# Minibinder variants against a Chloroflexota DUF3467 domain-containing protein

Target, a DUF3467 domain-containing protein (possibly one domain of it): MSESQKPEQPQKRQGKRISIDIPKEVEAVYANVAFISHTPAELVLDFAQVLPRSNRGQVKARVIMSPMHAKMLQHALAQNISNYERQFGEIRMPMSIADQFFRFPPGEAEEDGKDGKDGGDHAE

Starting binder, 73 residues: SPNSGRRKVSYAPAPVVDNQGRPLLVFVALLTYEDPDGVMREANGLMVAPKDFPDGEAVFRSLVDDWIDSVSQ

The site centred on a target β-strand running from Asn32 to Thr39, which paired with the binder's third strand. The binder's helix lay against target Val33, Phe35, Asp46 and Val50, and a binder loop covered target Val50 to Pro52. The binder's first two strands met target Pro94, Ile97 and Phe101.

All structures and effects described here came from computation rather than experiment. Each design was ranked against the parent sequence, meaning the best binder up to that point, and all mutations were in the binder.

## 1. L46F/W67A

L46F/W67A was predicted to weaken binding and was not kept. Binder Phe46 retained leucine's backbone hydrogen bond and packing with target Ala34. Binder Trp67 had rested on target Phe35 and Ser37 and hydrogen-bonded to Asp46, whereas alanine hardly reached the target, and the pose shifted. Losing the indole was a plausible cause, though this design did not separate the mutations.

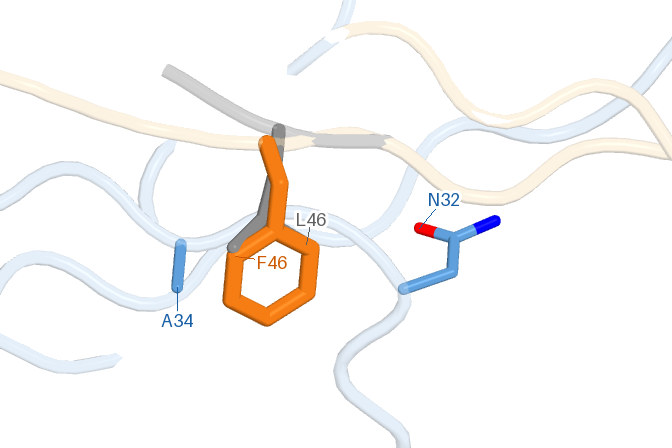
L46F beside target Asn32 and Ala34, with the old side chain in gray, the new one in orange and target residues in blue. Only one of the repeated predictions is pictured each time, with dashes for its possible hydrogen bonds; the text follows the consensus of the predictions, so the two can differ.

## 2. S10E/V16T/E42P/A49V

S10E/V16T/E42P/A49V was predicted to strengthen binding and became the parent sequence. In the binder's first strand, Thr16 kept valine's contact with target Pro94 and added a hydrogen bond to the Arg92 backbone. In its third strand, Pro42 settled against target His38, which glutamate had only grazed. Binder Glu10 had no consistent partner, and Val49 just brushed target Asn32. The new contacts may have helped, but no single mutation could be credited.

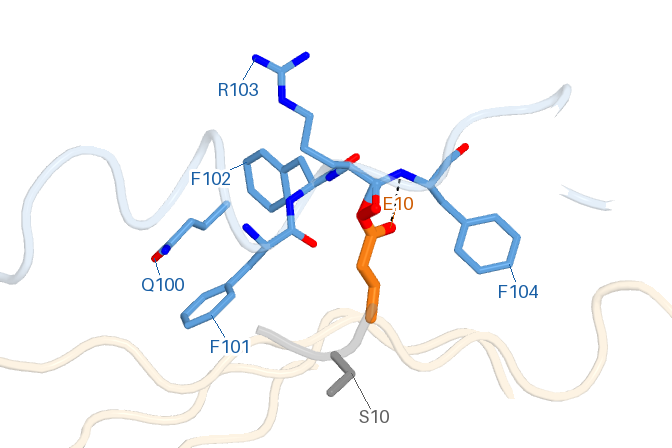
S10E near target Gln100 to Phe104, with the old binder laid onto the new pose.

## 3. A12W/W67A

With A12W/W67A, predicted binding weakened sharply, and the pair was dropped. Binder position 12, in the first strand, made no stable contact as either residue. Binder Ala67 still touched target Phe35 but lost Ser37 and the Asp46 hydrogen bond, while binder Leu31 came away from Phe35. The changes suggested poorer coverage of the target sheet, although a cost from Trp12 could not be excluded.

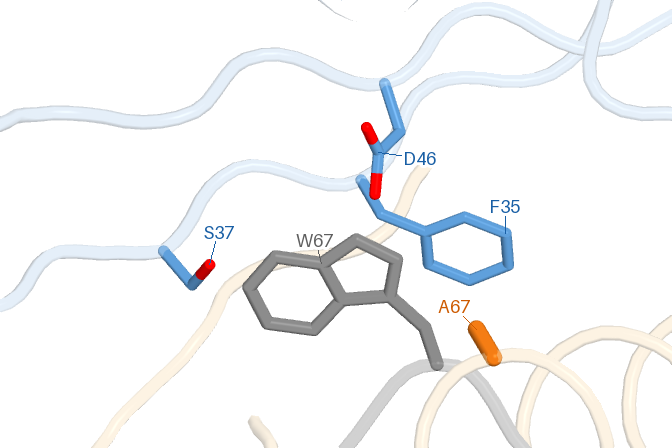
W67A with target Phe35, Ser37 and Asp46.

## 4. L31H

L31H alone weakened predicted binding, so leucine stayed. From the binder's second strand, Leu31 had packed against target Phe35, but histidine found no lasting partner. Nearby packing also lapsed, including binder Ala43 on target Ser37 and binder Leu63 on target Val33. A polar imidazole probably suited this hydrophobic spot less well than an aliphatic side chain.

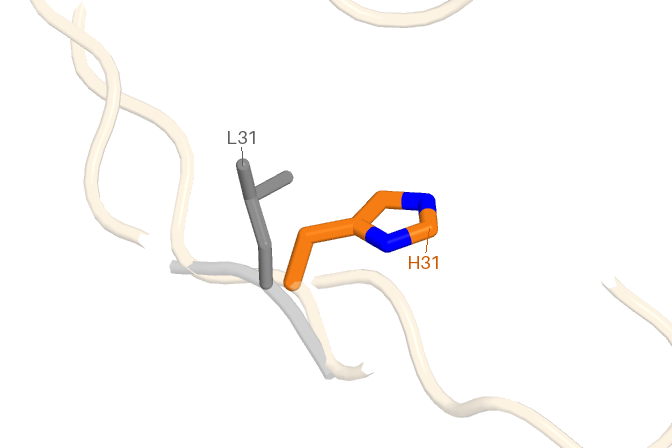
L31H, with the old binder laid onto the new pose and no target residue close enough to draw.

## 5. N44D/G45A/M47R/S70Y

N44D/G45A/M47R/S70Y was predicted to weaken binding greatly and was discarded. The complex could not be modelled reliably, leaving the new contacts unknown. In the parent's pairing strand, Asn44 had hydrogen-bonded to the target Ile36 backbone, Gly45 had skimmed target Ala34 and Phe35, and Met47 had lain on target Val33. Binder Ser70, in the helix, had no regular contact. Placing arginine's charge against a valine was one possible explanation among several.

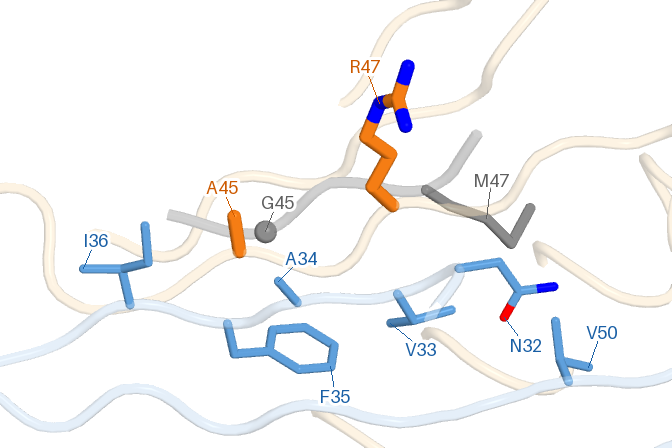
M47R/G45A laid onto the earlier design's pose, with target Asn32 to Ile36 and Val50.

## 6. P42L/L46F/F53H/L63F

Weaker binding was predicted for P42L/L46F/F53H/L63F, and the parent sequence stood. Binder Leu42 lost proline's packing on target His38, while Phe46 kept the contacts with target Ala34. Binder His53 retained target Pro52 but traded packing on Val50 and Leu51 for a hydrogen bond to the Leu51 backbone. Binder Phe63 reached further than leucine, adding target Phe35, Ala48 and Gln58. The pose moved, and the broader helix contact brought no net benefit in this combination.

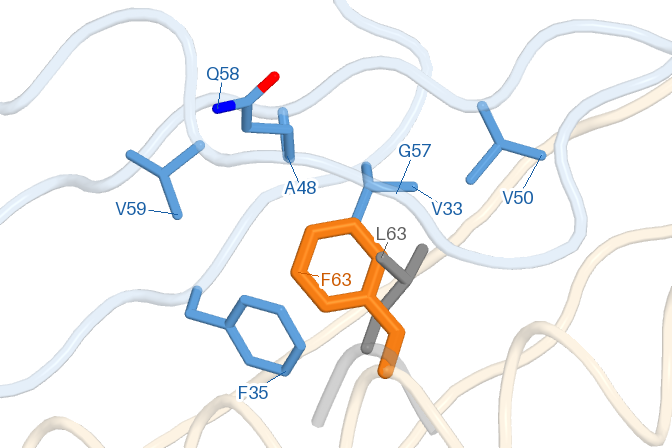
L63F among target Val33, Phe35, Ala48, Val50 and Gly57 to Val59.

## 7. N19D/V64L

N19D/V64L greatly weakened modelled binding and was rejected. Asn19, in a binder loop, had hydrogen-bonded to target Tyr84 and the Phe88 backbone. Aspartate, which lacks the amide's donor group, only grazed Tyr84. In the binder helix, Leu64 contacted target Phe35 as valine had, but binder Leu31 lost its hold on that ring. Lost hydrogen bonds, crowding around Phe35 or both could have been responsible.

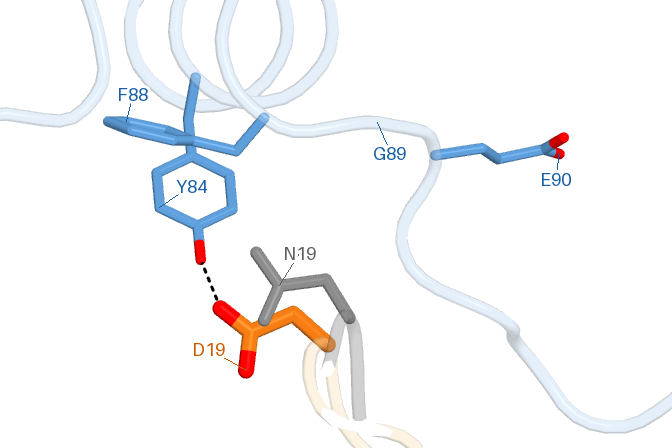
N19D with target Tyr84, Phe88, Gly89 and Glu90.

## 8. K8E

K8E left predicted binding about the same and was not adopted. Neither lysine nor glutamate at this position in the binder's first strand engaged the target consistently, which probably explained why reversing the charge mattered so little.

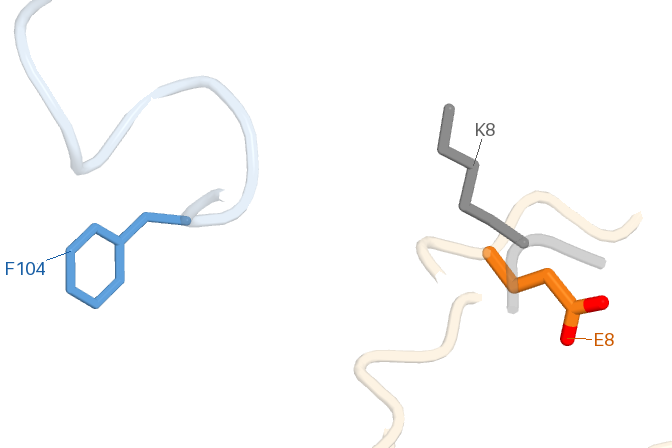
K8E near target Phe104.

## 9. L31I

L31I was predicted to strengthen binding and was carried forward. Binder Ile31 sat against target Phe35 just as leucine had, so the contacts did not explain the gain. Isoleucine is β-branched and favors strands, and it may have steadied the binder's second strand while keeping the contact hydrophobic.

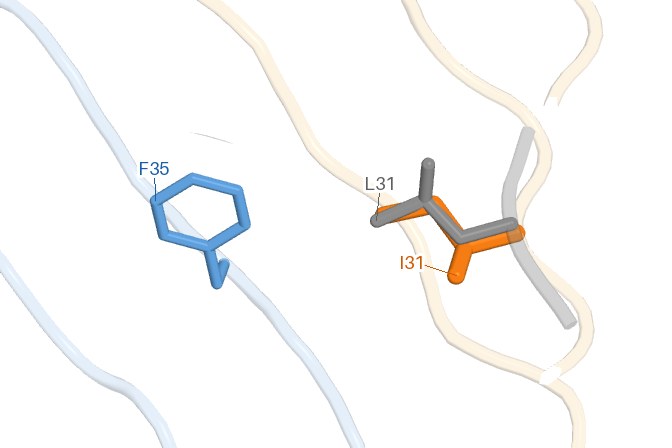
L31I beside target Phe35.

## 10. S1T

Predicted binding was essentially unchanged by S1T, and serine was retained. The binder's N-terminal residue formed no persistent target contact before or after this conservative exchange.

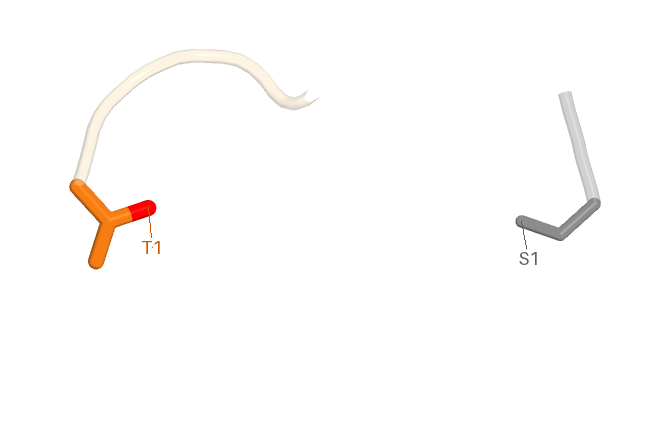
S1T, with the old binder laid onto the new pose and no target residue near enough to show.

## 11. Y33V/F53W

Y33V/F53W weakened computed binding and was set aside. In the binder's second strand, Tyr33 had lightly touched target Ser37 and His38, and valine lost even that. Binder Trp53 covered target Val50, Leu51 and Pro52 as phenylalanine had, but binder Pro54 left target Pro52 and binder Leu63 left target Val33. The larger ring may have displaced its neighbours, or Tyr33 may have supported the binder's fold.

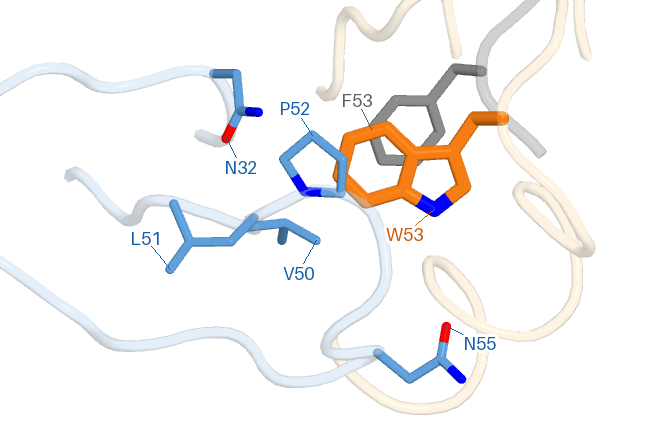
F53W with target Asn32, Val50, Leu51, Pro52 and Asn55.

## 12. T16Y/L63T

T16Y/L63T was predicted to weaken binding, and neither mutation was kept. Binder Tyr16 spread over target Arg92, Met93 and Pro94 but lacked threonine's hydrogen bond, and binder Asn19 lost its bond to target Tyr84. In the helix, Thr63 touched target Phe35 in place of leucine's partners Val33, Val50 and Gly57. Two separate patches changed, and either might have carried the cost.

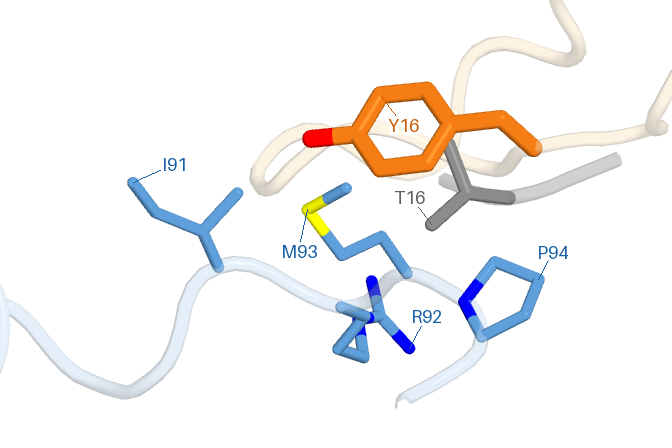
T16Y alongside target Ile91 to Pro94.

## 13. P13S/K51A

Predicted binding strengthened with P13S/K51A, which joined the parent sequence. Binder Ser13 came just within reach of target Ser96 and Ile97, where proline had made no stable contact, and binder Val28 gained packing on target Gln100. Binder loop position 51 had no regular partner either way. Replacing proline may have let the first strand adopt a more regular shape, but neither mutation was tested alone.

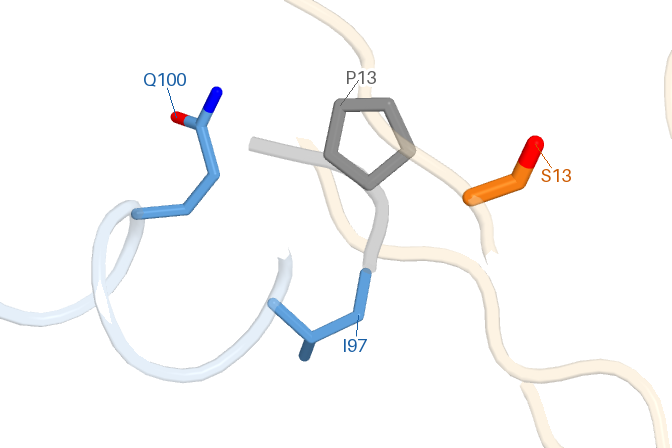
P13S near target Ile97 and Gln100.

## 14. L30F/N44D/L46V/V71A

L30F/N44D/L46V/V71A made little difference to predicted binding and was not taken up. Binder Phe30 exchanged leucine's contact with target Arg103 for Gln100, Phe101 and Phe104, while binder Val28 lost Gln100. Binder Asp44 and Val46 preserved the strand pairing with target Ile36 and Ala34, which runs through backbone atoms. In the helix, Ala71 gave up only a faint contact with target Arg62. Small gains and losses may have cancelled.

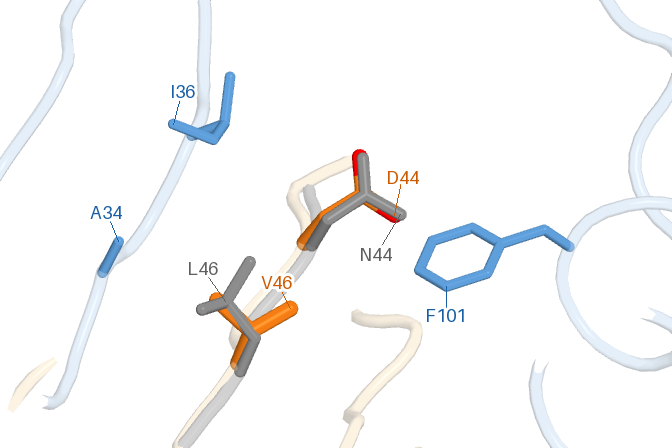
N44D/L46V with target Ala34, Ile36 and Phe101.

## 15. L30K/N44D/G45A/L46F

For L30K/N44D/G45A/L46F, modelled binding stayed roughly level, so the parent sequence remained. Binder position 30 moved from target Arg103 to Phe101, and Asp44 and Phe46 maintained the backbone pairing. Binder Ala45 packed against target Phe35, which glycine had scarcely reached. However, binder Ile31 lost that ring, and binder Ala12 and Val28 lost target Gln100. Packing appeared to be redistributed without overall gain.

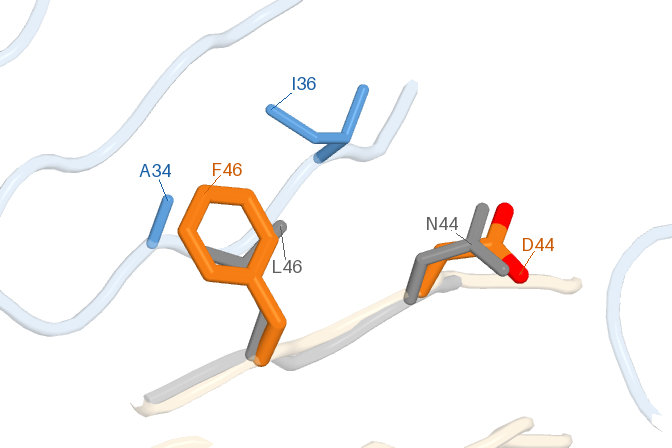
N44D/L46F with target Ala34 and Ile36.

## 16. E10I/Y11Q/V28E/F53D

E10I/Y11Q/V28E/F53D was predicted to weaken binding substantially and was dropped. Binder Val28 had contacted target Ile97, Gln100 and Phe101, of which glutamate kept only Ile97. Binder Asp53 lost all of phenylalanine's packing on target Val50 to Pro52. Binder Ile10 lost target Pro106, Gln11 lost a marginal contact with target Gln100, and the pose shifted. Carboxylates facing two largely hydrophobic patches were a likely cause, though their effects were not isolated.

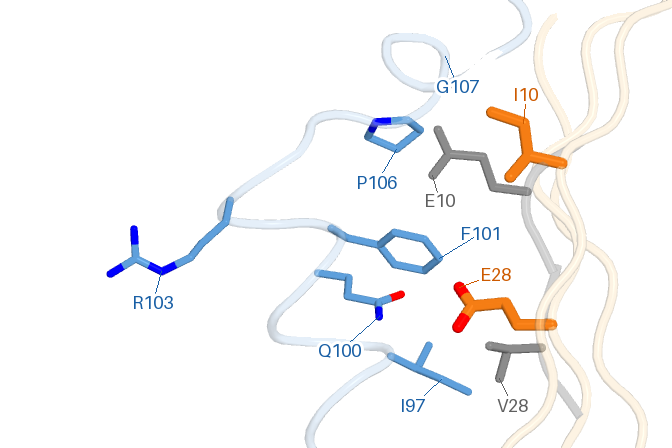
E10I/V28E with target Ile97, Gln100, Phe101, Arg103, Pro106 and Gly107.

## 17. W67S

On its own, W67S severely weakened predicted binding, and tryptophan stayed. Binder Ser67 still touched target Phe35 but lost the Ser37 packing and Asp46 hydrogen bond. Binder Val64 also left Phe35, and the pose changed. The position seemed to need a side chain large enough to cover the target sheet and reach its aspartate.

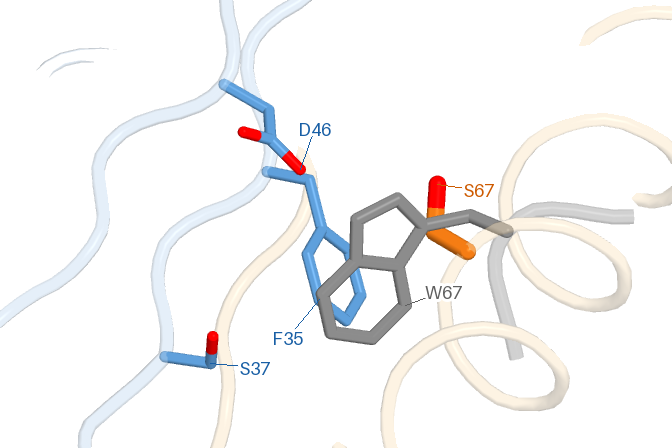
W67S with target Phe35, Ser37 and Asp46.

## 18. W67R

W67R was expected to weaken binding and was not retained. Binder Arg67 lay against target Phe35 and Val59 and formed a salt bridge with Asp46, but it lost Ser37 and came near the like charge of target Arg62. Binder Ala43 and Ile68 replaced Val64 on target Phe35. Arginine's length and donor groups probably made it less costly than serine, while repulsion and the missing ring may have left it short of tryptophan.

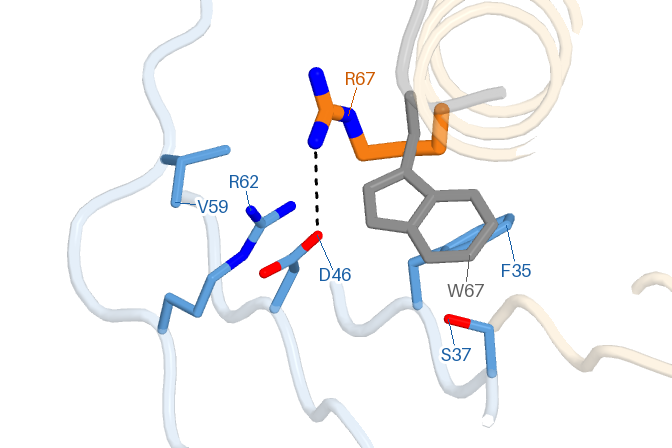
W67R with target Phe35, Ser37, Asp46, Val59 and Arg62.

## 19. L46P

L46P weakened predicted binding, leaving the parent sequence in place. Binder Pro46 kept a backbone hydrogen bond and packing with target Ala34, but the pose shifted, and binder Val28, Arg41 and Leu63 lost target Gln100, Pro40 and Val50, respectively. Proline lacks a backbone NH and restricts the chain, so it probably distorted a pairing strand that had accommodated valine and phenylalanine in designs 14 and 15.

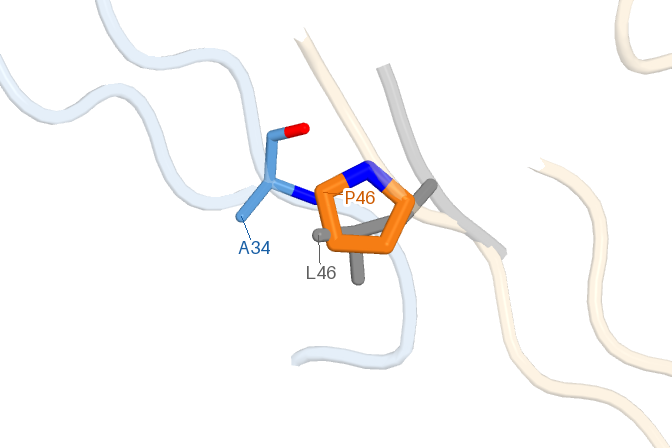
L46P beside target Ala34.

## The highest-ranked design

Design 13 ranked best overall, carrying S10E/P13S/V16T/L31I/E42P/A49V/K51A. It was predicted to bind far more strongly than the starting binder, and its interface was modelled with confidence.

Final sequence: SPNSGRRKVEYASAPTVDNQGRPLLVFVALITYEDPDGVMRPANGLMVVPADFPDGEAVFRSLVDDWIDSVSQ

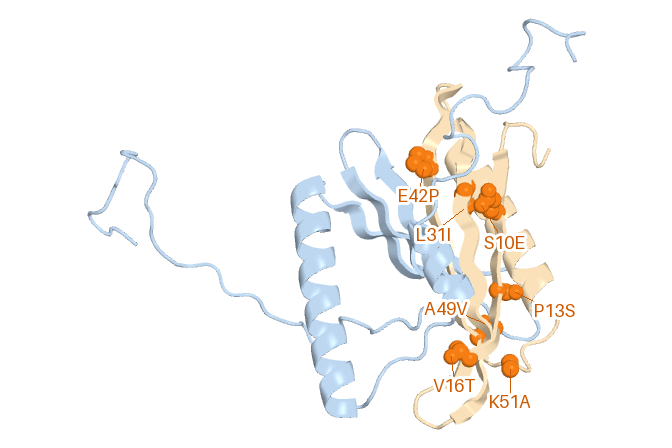
The whole final complex, with the target in pale blue, the binder in pale orange and side chains that differ from the start as orange spheres.

## What this target wants from a binder

The predictions favored a regular binder strand pairing positions 44, 46 and 48 with target Ile36, Ala34 and Asn32, surrounded by hydrophobic packing. The clearest side-chain preferences lay around target Phe35. Binder position 31 did best with isoleucine, and position 67 with tryptophan, which combined a broad ring with a hydrogen bond to target Asp46.

Evidence elsewhere came from combined mutations and was less certain. It favored binder Phe53 on target Val50 to Pro52, binder Met47 and Leu63 on target Val33, binder Val28 on target Ile97 and Phe101, and binder Pro42 on target His38. Small neutral polar residues, binder Thr16 and Asn19, supplied hydrogen bonds to the target Arg92 backbone and Tyr84.

The predictions argued against a small residue or arginine at binder position 67, histidine at 31 and proline at 46, and more tentatively against charges at 19, 28, 47 and 53. Designs with larger rings at 16, 53 or 63 also ranked lower, so extra bulk was no guarantee of stronger predicted binding.